# Replacements in an antibody Fv against PqqA binding protein 2

The target was PqqA binding protein 2 from Pseudomonas putida: MNLIDRQQALALGRGLRLDWEPRKACHVLLYAGGIIELNASAGWVLELLDGHSTVATVIDRLAQRFPNVPGLEEDVLAFLEVARAKSWIE

The starting Fv, numbered sequentially along each chain: VH: EVQLVQSGAEVKKPGASVKVSCKASGYTSRSHILHWVRQAPGQGLEWIGGILQLFDILIYRRKFQGRVTMTADTSTSTVYMELSSLRSEDTAVYYCAREYNSALKYWGQGTLVTVSS VL: DVQVTQSPSSLSASVGDRVTITCRSSQSVKQQDGIEVFSWYLHKPGKAPQLLIYEASNRASGVPDRFSGSGSGTDFTLTISSLQPEDFATYYCMQNKYFPVTFGQGTKVEIK

Predicted structure:
């Protein structure tokens, strides 16, 4: 089972750094083998992963910042599942 | 069933750019990464990068960082890869491939890009 | 980068032979749930690569039973139990746990 537990806390994977790229006005995830360009939403999700806040708390914070976004929780959970599978988060 | 159809062969001069398209038909998921892989003559398979359309995430291999750009047009179910500052060693067949169960299950037919002076 | 070393680079075999191809990754490709993020592909000239095995040991839909995958952690094996004339091709392994995605160098299987 690879489903994200809403009560777990997540953090960036080891060897990864979240940064801001002013030339492209986006967050980037820097890894040894290259770069991952993130849209604003993915950047905000990853910024909230501090190893202490639960996934439920992260979703609540995003919902407050972006009210009335249909499917926000589903999209965040799907993204976190991909990110964990790819070792961007742990 | 998913089918990936790529744009036709291209001949380019060094220093030019090429833009290859990959159009999907059938059901696709925004959470499945679309990958770009190439094979130069006499060489093995080489991964270039990928796009996760869920959240529009673009993943680039360091070797191609700065020369490759990927975009998507959701209205036509088409992903594009543009490679700039072409060199003779960029001559290759370029494939798009859709991930399923962390493997590359669906492949486009390939696009030959020839870079010659 | 996770290096994937594939051997042999080429081999010749007769129809009916058992063929074994191995790959070794420079680090484990096992997820926390125990799934091995490792796959095998068949590639013939003029055609797109074809997925044979995913998750180290699962045959893809439509792949004949003579193809099997095994291994865990860093060491993986593709076996063709009884080589058929249509099986001559180049075979590649791939890890996809870590970016960049990396392939083995390929094994060319020639009949005879």
């Amino acid at each position: 089972m690879n489903l994200i537990d809403r009560q777990q806390a997540l953090a960036l994977g080891r060897g990864l750094r979240l940064d801001w790229e002013p030339r492209k006005a986006c967050h980037v995830l820097l890894y040894a083998g290259g770069i991952i360009e993130l849209n604003a939403s993915a950047g905000w999700v990853l910024e909230l992963l501090d190893g202490h806040s639960t996934v439920a708390t992260v979703i609540d914070r995003l919902a407050q910042r972006f009210p009335n976004v249909p499917g926000l929780e589903e999209d965040v959970l799907a993204f976190l599942e991909v990110a964990r599978a790819k070792s961007w988060i742990e | 069933e998913v089918q990936l159809v790529q744009s036709g062969a291209e001949v380019k001069k060094p220093g030019a750019s090429v833009k290859v398209s990959c159009k999907a038909s059938g059901y696709t998921s925004r959470s499945h990464i679309l990958h770009w892989v190439r094979q130069a003559p006499g060489q093995g398979l080489e991964w270039i990068g990928g796009i996760l359309q869920l959240f529009d995430i673009l993943i680039y291999r360091r070797k191609f960082q700065g020369r490759v750009t990927m975009t998507a047009d959701t209205s036509t179910s088409t992903v594009y890869m543009e490679l700039s500052s072409l060199r003779s060693e960029d001559t290759a067949v370029y494939y798009c491939a859709r991930e399923y169960n962390s493997a590359l299950k669906y492949w486009g037919q390939g696009t030959l890009v020839t870079v010659s002076s | 980068d996770v290096q994937v070393t594939q051997s042999p680079s080429s081999l010749s075999a007769s129809v009916g032979d058992r063929v074994t191809i191995t790959c070794r990754s420079s680090q484990s490709v096992k997820q926390q749930d125990g799934i091995e993020v490792f796959s095998w592909y068949l590639h013939k000239p003029g055609k797109a690569p074809q997925l044979l095995i995913y998750e180290a040991s699962n045959r893809a839909s439509g792949v004949p039973d003579r193809f099997s995958g095994s291994g865990s952690g860093t060491d993986f094996t593709l076996t063709i139990s009884s080589l058929q004339p249509e099986d001559f091709a180049t075979y590649y392994c791939m890890q996809n746990k870590y970016f960049p995605v990396t392939f083995g160098q390929g094994t060319k299987v020639e009949i005879k």

All structures and binding effects here, however plausible, were computed rather than measured.

## Step 1: heavy D56Y, light N96R and Y98Q

Heavy D56 grazed target E37 and N39, light N96 hydrogen-bonded to target K86, and light Y98 rested against target S87. Predicted binding placed the variant below the parent, so the starting design stayed. No reliable complex emerged, but an arginine beside target K86 may have exchanged a hydrogen bond for charge repulsion.

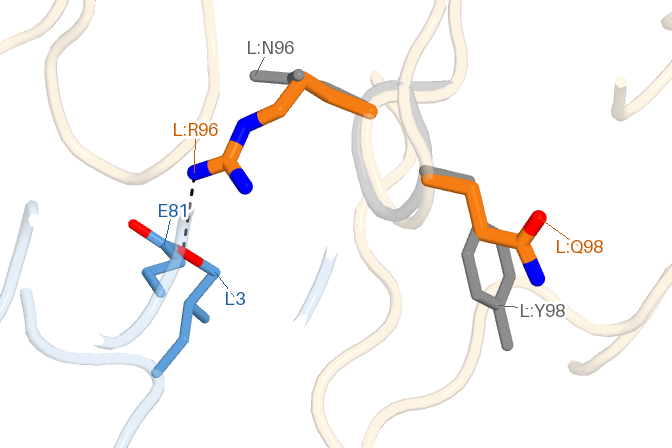
Light N96R and Y98Q with target L3 and E81, the old binder overlaid on the new pose, with old side chains gray, new ones orange and target residues blue. In every panel, a dashed line is a polar contact in that particular model; the text counts only contacts that most of the models share.

## Step 2: heavy H32N and L58K

Heavy H32 had no lasting target contact, while heavy L58 shared a backbone hydrogen bond with target E37. In simulations, the variant was predicted to bind slightly more favorably and became the parent. The backbone bond persisted and heavy N32 stayed unengaged, although heavy R30 lost its salt bridge to target D75. Lysine may have complemented the acidic target E37.

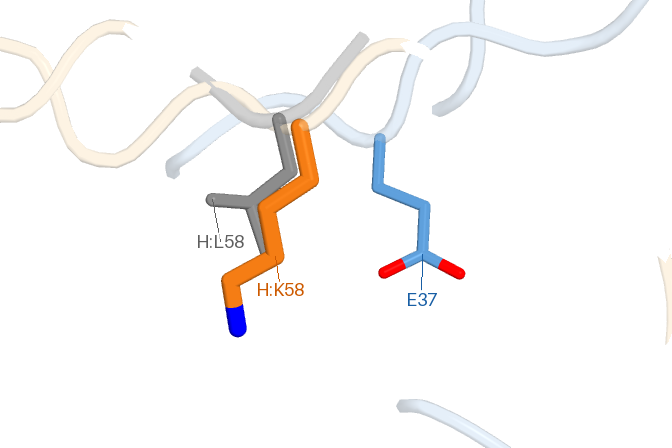
Heavy L58K with target E37.

## Step 3: heavy K58W, light K97Y

Heavy K58 bonded to the backbone of target E37, and light K97 brushed target A85, K86 and S87. The pair weakened the predicted interaction and was dropped. Its binding geometry was uncertain, so neither bulky aromatic could be singled out.

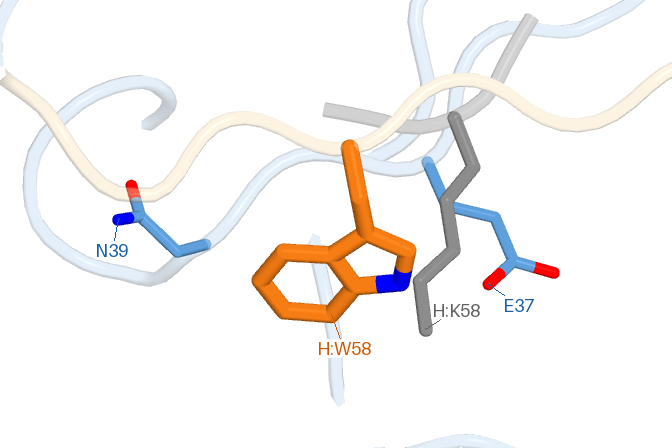
Heavy K58W with target E37 and N39.

## Step 4: heavy D56Y, light K97V and Y98Q

Heavy D56 skimmed target E37 to N39, light K97 skimmed target A85 to S87, and light Y98 lay against target S87. The modelled replacements seemed to favor complex formation and were kept. The new side chains made little or no contact, but heavy R30 regained target D75 and heavy L54 settled against target A78 and F79. Two replacements were shared with step 1, casting suspicion on light N96R there, although the parents differed.

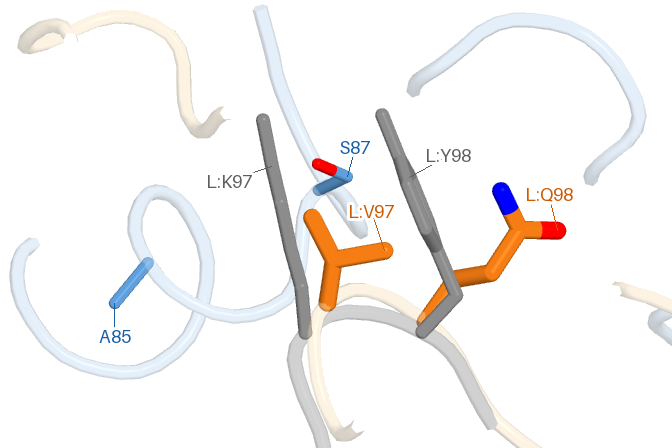
Light K97V and Y98Q with target A85 and S87.

## Step 5: heavy K58L

Heavy K58 still paired with the backbone of target E37. The calculation put this reversion below the parent, so lysine stayed. Leucine made the same backbone bond, which pointed to the side chain: a positive charge probably suited the nearby glutamate even without a steady salt bridge.

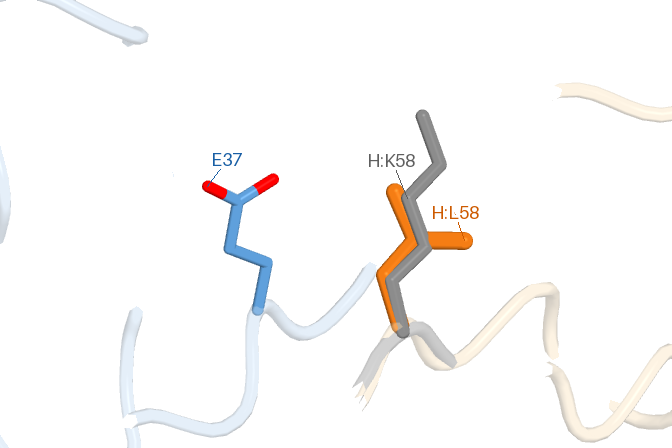
Heavy K58L with target E37.

## Step 6: heavy L54K, light Q31L and D33S

Heavy L54 lay against target D75, A78 and F79. Light Q31 hydrogen-bonded to the backbone of target A85, and light D33 grazed target N2. The variant was predicted to bind less favorably than the parent and was discarded. It lacked a dependable structure, but charge on a largely nonpolar helix face, or the loss of glutamine's hydrogen bond, could have been costly.

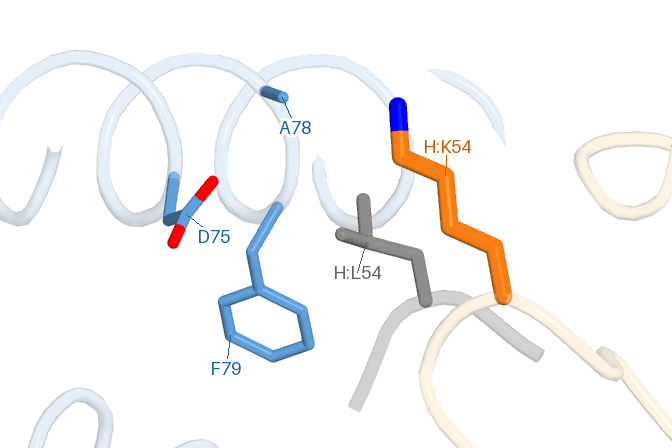
Heavy L54K with target D75, A78 and F79.

## Step 7: heavy Y56D and K105A, light Q31R and V37T

Heavy Y56 brushed target E37 and N39, and light Q31 bonded to the backbone of target A85. Heavy K105 and light V37 had no regular partners. Together the replacements greatly strengthened the predicted interaction and were carried forward. Light R31 leaned against target A85, while contacts at the other three positions were unchanged. That hardly explained so large a gain.

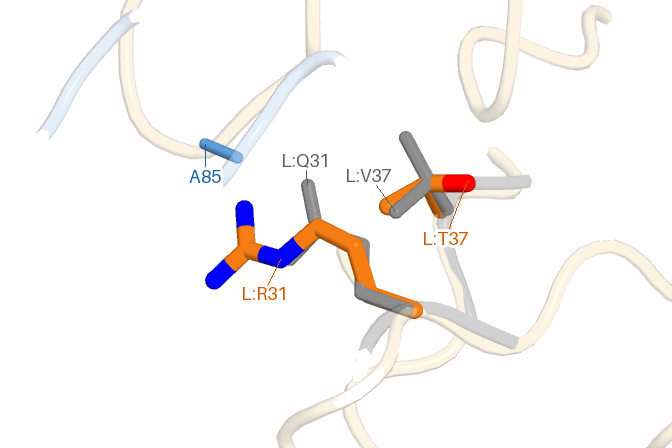
Light Q31R and V37T with target A85.

## Step 8: heavy F55N

Heavy F55 made a backbone hydrogen bond to target N39 and nestled among target S41, A42, D75, V76 and F79. The replacement seemed to leave modelled complex formation about unchanged, and the parent stayed. Asparagine kept the bond but lost the ring's packing, and the heavy R30 salt bridge disappeared. New contacts, from heavy I33 to target K86 and heavy R62 to target Y31 and G34, may have compensated.

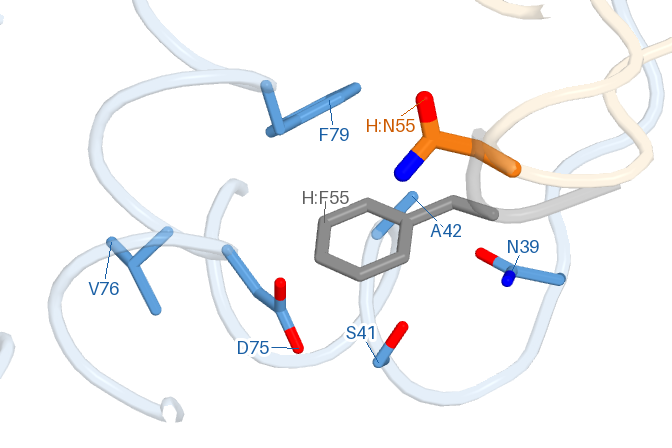
Heavy F55N with target N39, S41, A42, D75, V76 and F79.

## Step 9: heavy I57T

Heavy I57 sat against target L38, A42, F79 and W88. Predicted binding placed the variant above the parent, which it replaced. Threonine retained only target L38 and W88, while heavy F55 gained a backbone-to-backbone bond with target N39. The smaller branched side chain perhaps let the loop align better with the target strand.

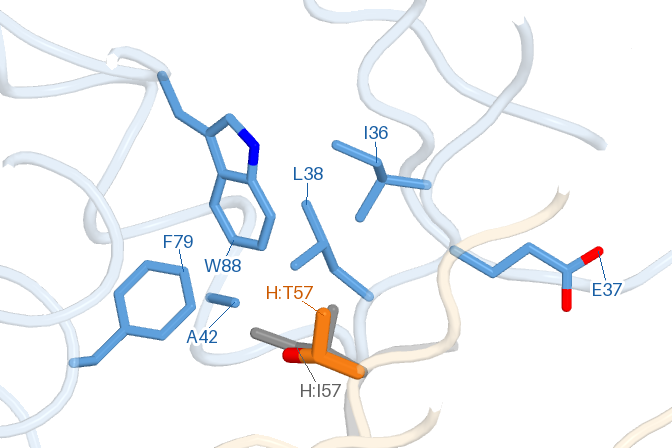
Heavy I57T with target L38, A42, F79 and W88.

## Step 10: light Q32D, D33E and F99G

Light Q32 skimmed target R84, S87 and I89, light D33 grazed target N2, and light F99 pressed against target Y31, K86 and W88. In simulations, the variant was predicted to bind about as favorably as the parent and was not kept. Light G99 gave up the aromatic packing and light D32 was disengaged, but light E33 hydrogen-bonded to target N2 and formed a salt bridge with target R84. Gains and losses may have cancelled.

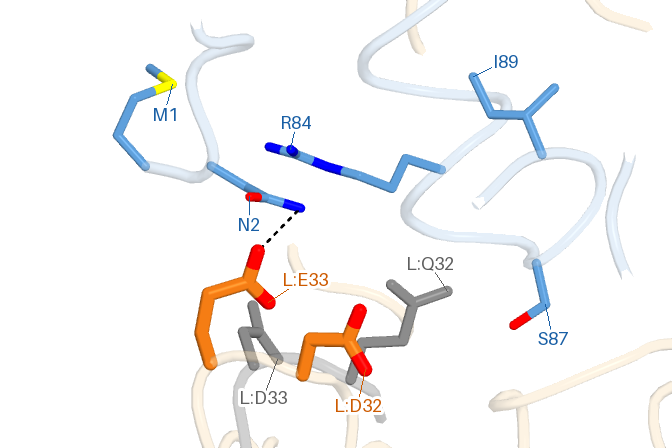
Light D33E and Q32D with target M1, N2, R84, S87 and I89.

## Step 11: heavy L104F

Heavy L104 had no persistent target contact. Its replacement left the predicted interaction essentially alone and was set aside. Phenylalanine found no partner either, which probably explained the indifference.

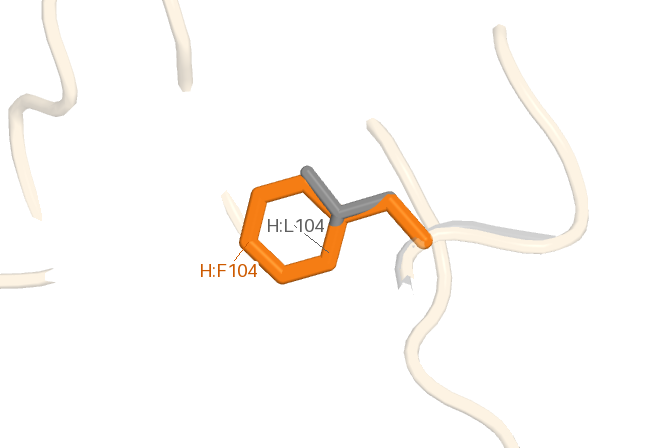
Heavy L104F, with no target residue close enough to draw.

## Step 12: heavy N32H and Q53L, light R31Q

Of these residues, only light R31 steadily touched the target, at A85. The modelled replacements seemed to disfavor complex formation and were dropped. Light Q31 still reached target A85, both heavy positions remained unengaged, and light Q32 even gained hydrogen bonds, so the contacts did not explain the decline.

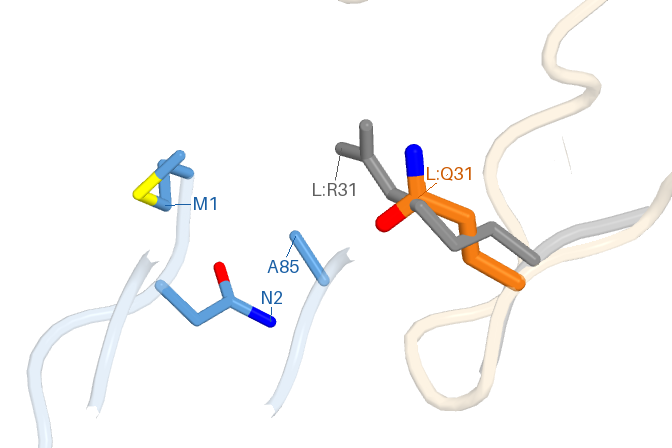
Light R31Q with target M1, N2 and A85.

## Step 13: heavy Y100G and L104F, light V97L

None of the old residues held a lasting target contact. The calculation put the variant slightly above the parent, and it was adopted. Light L97 brushed target A85 to S87, light D33 met target L3, and the two heavy positions still had no partners. The longer leucine may have helped, but its effect was not isolated.

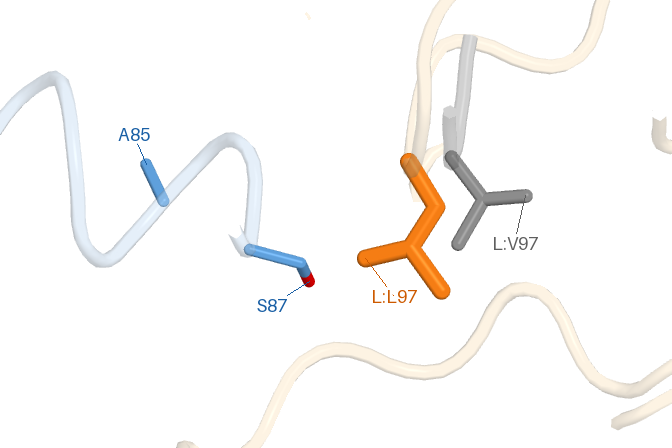
Light V97L with target A85 and S87.

## Step 14: light Q32E

Light Q32 lay against target R84 and hydrogen-bonded to it. The variant was predicted to bind about as well as the parent, which stayed. Glutamate formed a salt bridge with target R84, but the cost of stripping water from the charges may have offset their attraction.

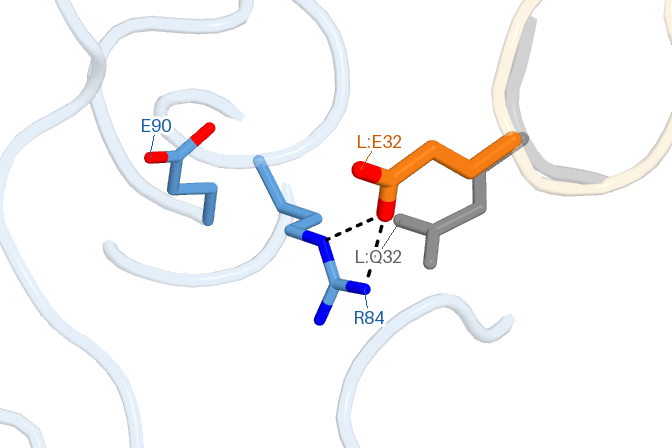
Light Q32E with target R84 and E90.

## Step 15: heavy L52V and E99D

Heavy L52 touched target V82, and heavy E99 formed a salt bridge with target K86. The pair greatly weakened the predicted interaction and was rejected. No trustworthy geometry emerged. Both replacements preserved chemistry while shortening the side chain, so either or both may have fallen short of their partners.

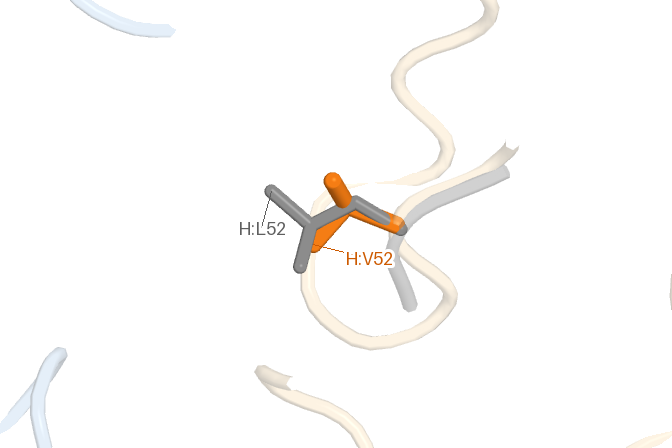
Heavy L52V, the old binder overlaid on the new pose, with no target residue close enough to draw.

## Step 16: heavy Q53E, F104L and A105K, light L97K

The three heavy residues lacked regular partners, while light L97 grazed target A85 to S87. Computed complex formation seemed largely unaffected, and the parent stayed. Light K97 made the same glancing contacts and the heavy positions gained none, suggesting tolerant sites.

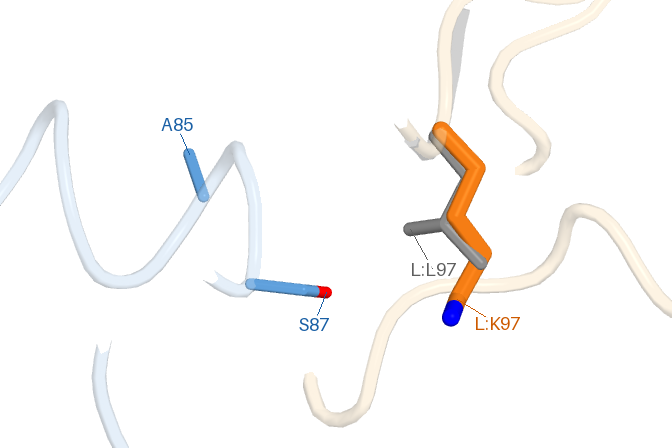
Light L97K with target A85 and S87.

## Step 17: light T37V

Light T37 had no sustained target contact. Predicted binding placed the reversion level with the parent, so threonine stayed. Valine was equally unengaged, suggesting that this position had contributed little in step 7.

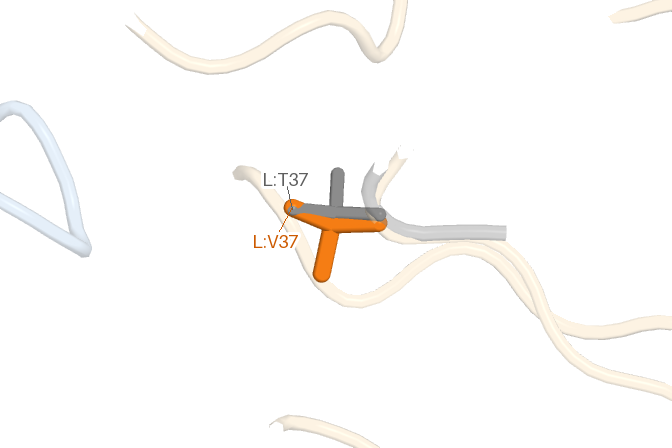
Light T37V, with no target residue close enough to draw.

## The final design and what the predictions favored

The best design came from step 13: VH: EVQLVQSGAEVKKPGASVKVSCKASGYTSRSNILHWVRQAPGQGLEWIGGILQLFDTKIYRRKFQGRVTMTADTSTSTVYMELSSLRSEDTAVYYCAREGNSAFAYWGQGTLVTVSS VL: DVQVTQSPSSLSASVGDRVTITCRSSQSVKRQDGIETFSWYLHKPGKAPQLLIYEASNRASGVPDRFSGSGSGTDFTLTISSLQPEDFATYYCMQNLQFPVTFGQGTKVEIK

It carried heavy H32N, I57T, L58K, Y100G, L104F and K105A, with light Q31R, V37T, K97L and Y98Q. Its predicted binding was far better than the starting design's, and its interface was confidently modelled.

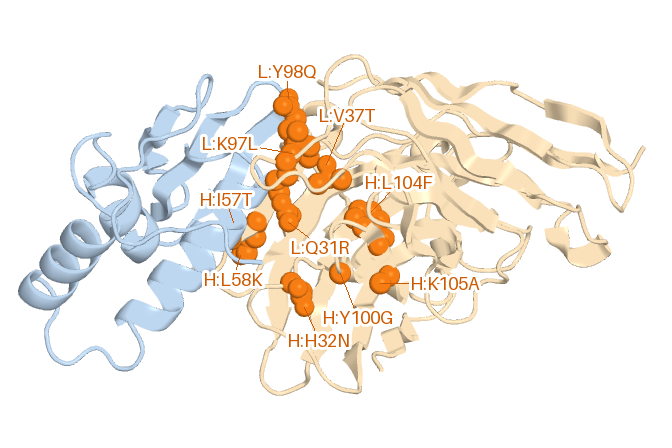
The final complex, with the target pale blue, the binder pale orange and side chains that differ from the start as orange spheres.

The predictions favored backbone bonding from heavy F55, K58, Y60 and R62 along target G33 to N39. Single replacements there supported a small threonine over isoleucine at heavy 57 and a positive lysine over leucine at heavy 58. Nonpolar heavy L52, L54 and F55 covered the target helix around F79, while heavy I59 and light F99 met target Y31 and W88. The rings at heavy 55 and light 99 could each be lost in variants that gained contacts elsewhere.

Target K86 was held by a long acidic side chain at heavy 99 and a neutral amide at light 96, and target D75 by heavy R30. Arginine at light 31 appeared preferable to glutamine, though only in grouped replacements.

With the same caveat, the predictions argued against shortening heavy 52 and 99 together, positive charge at heavy 54 or light 96, and paired aromatics at heavy 58 and light 97. Adding a salt bridge to target R84 brought no net predicted gain.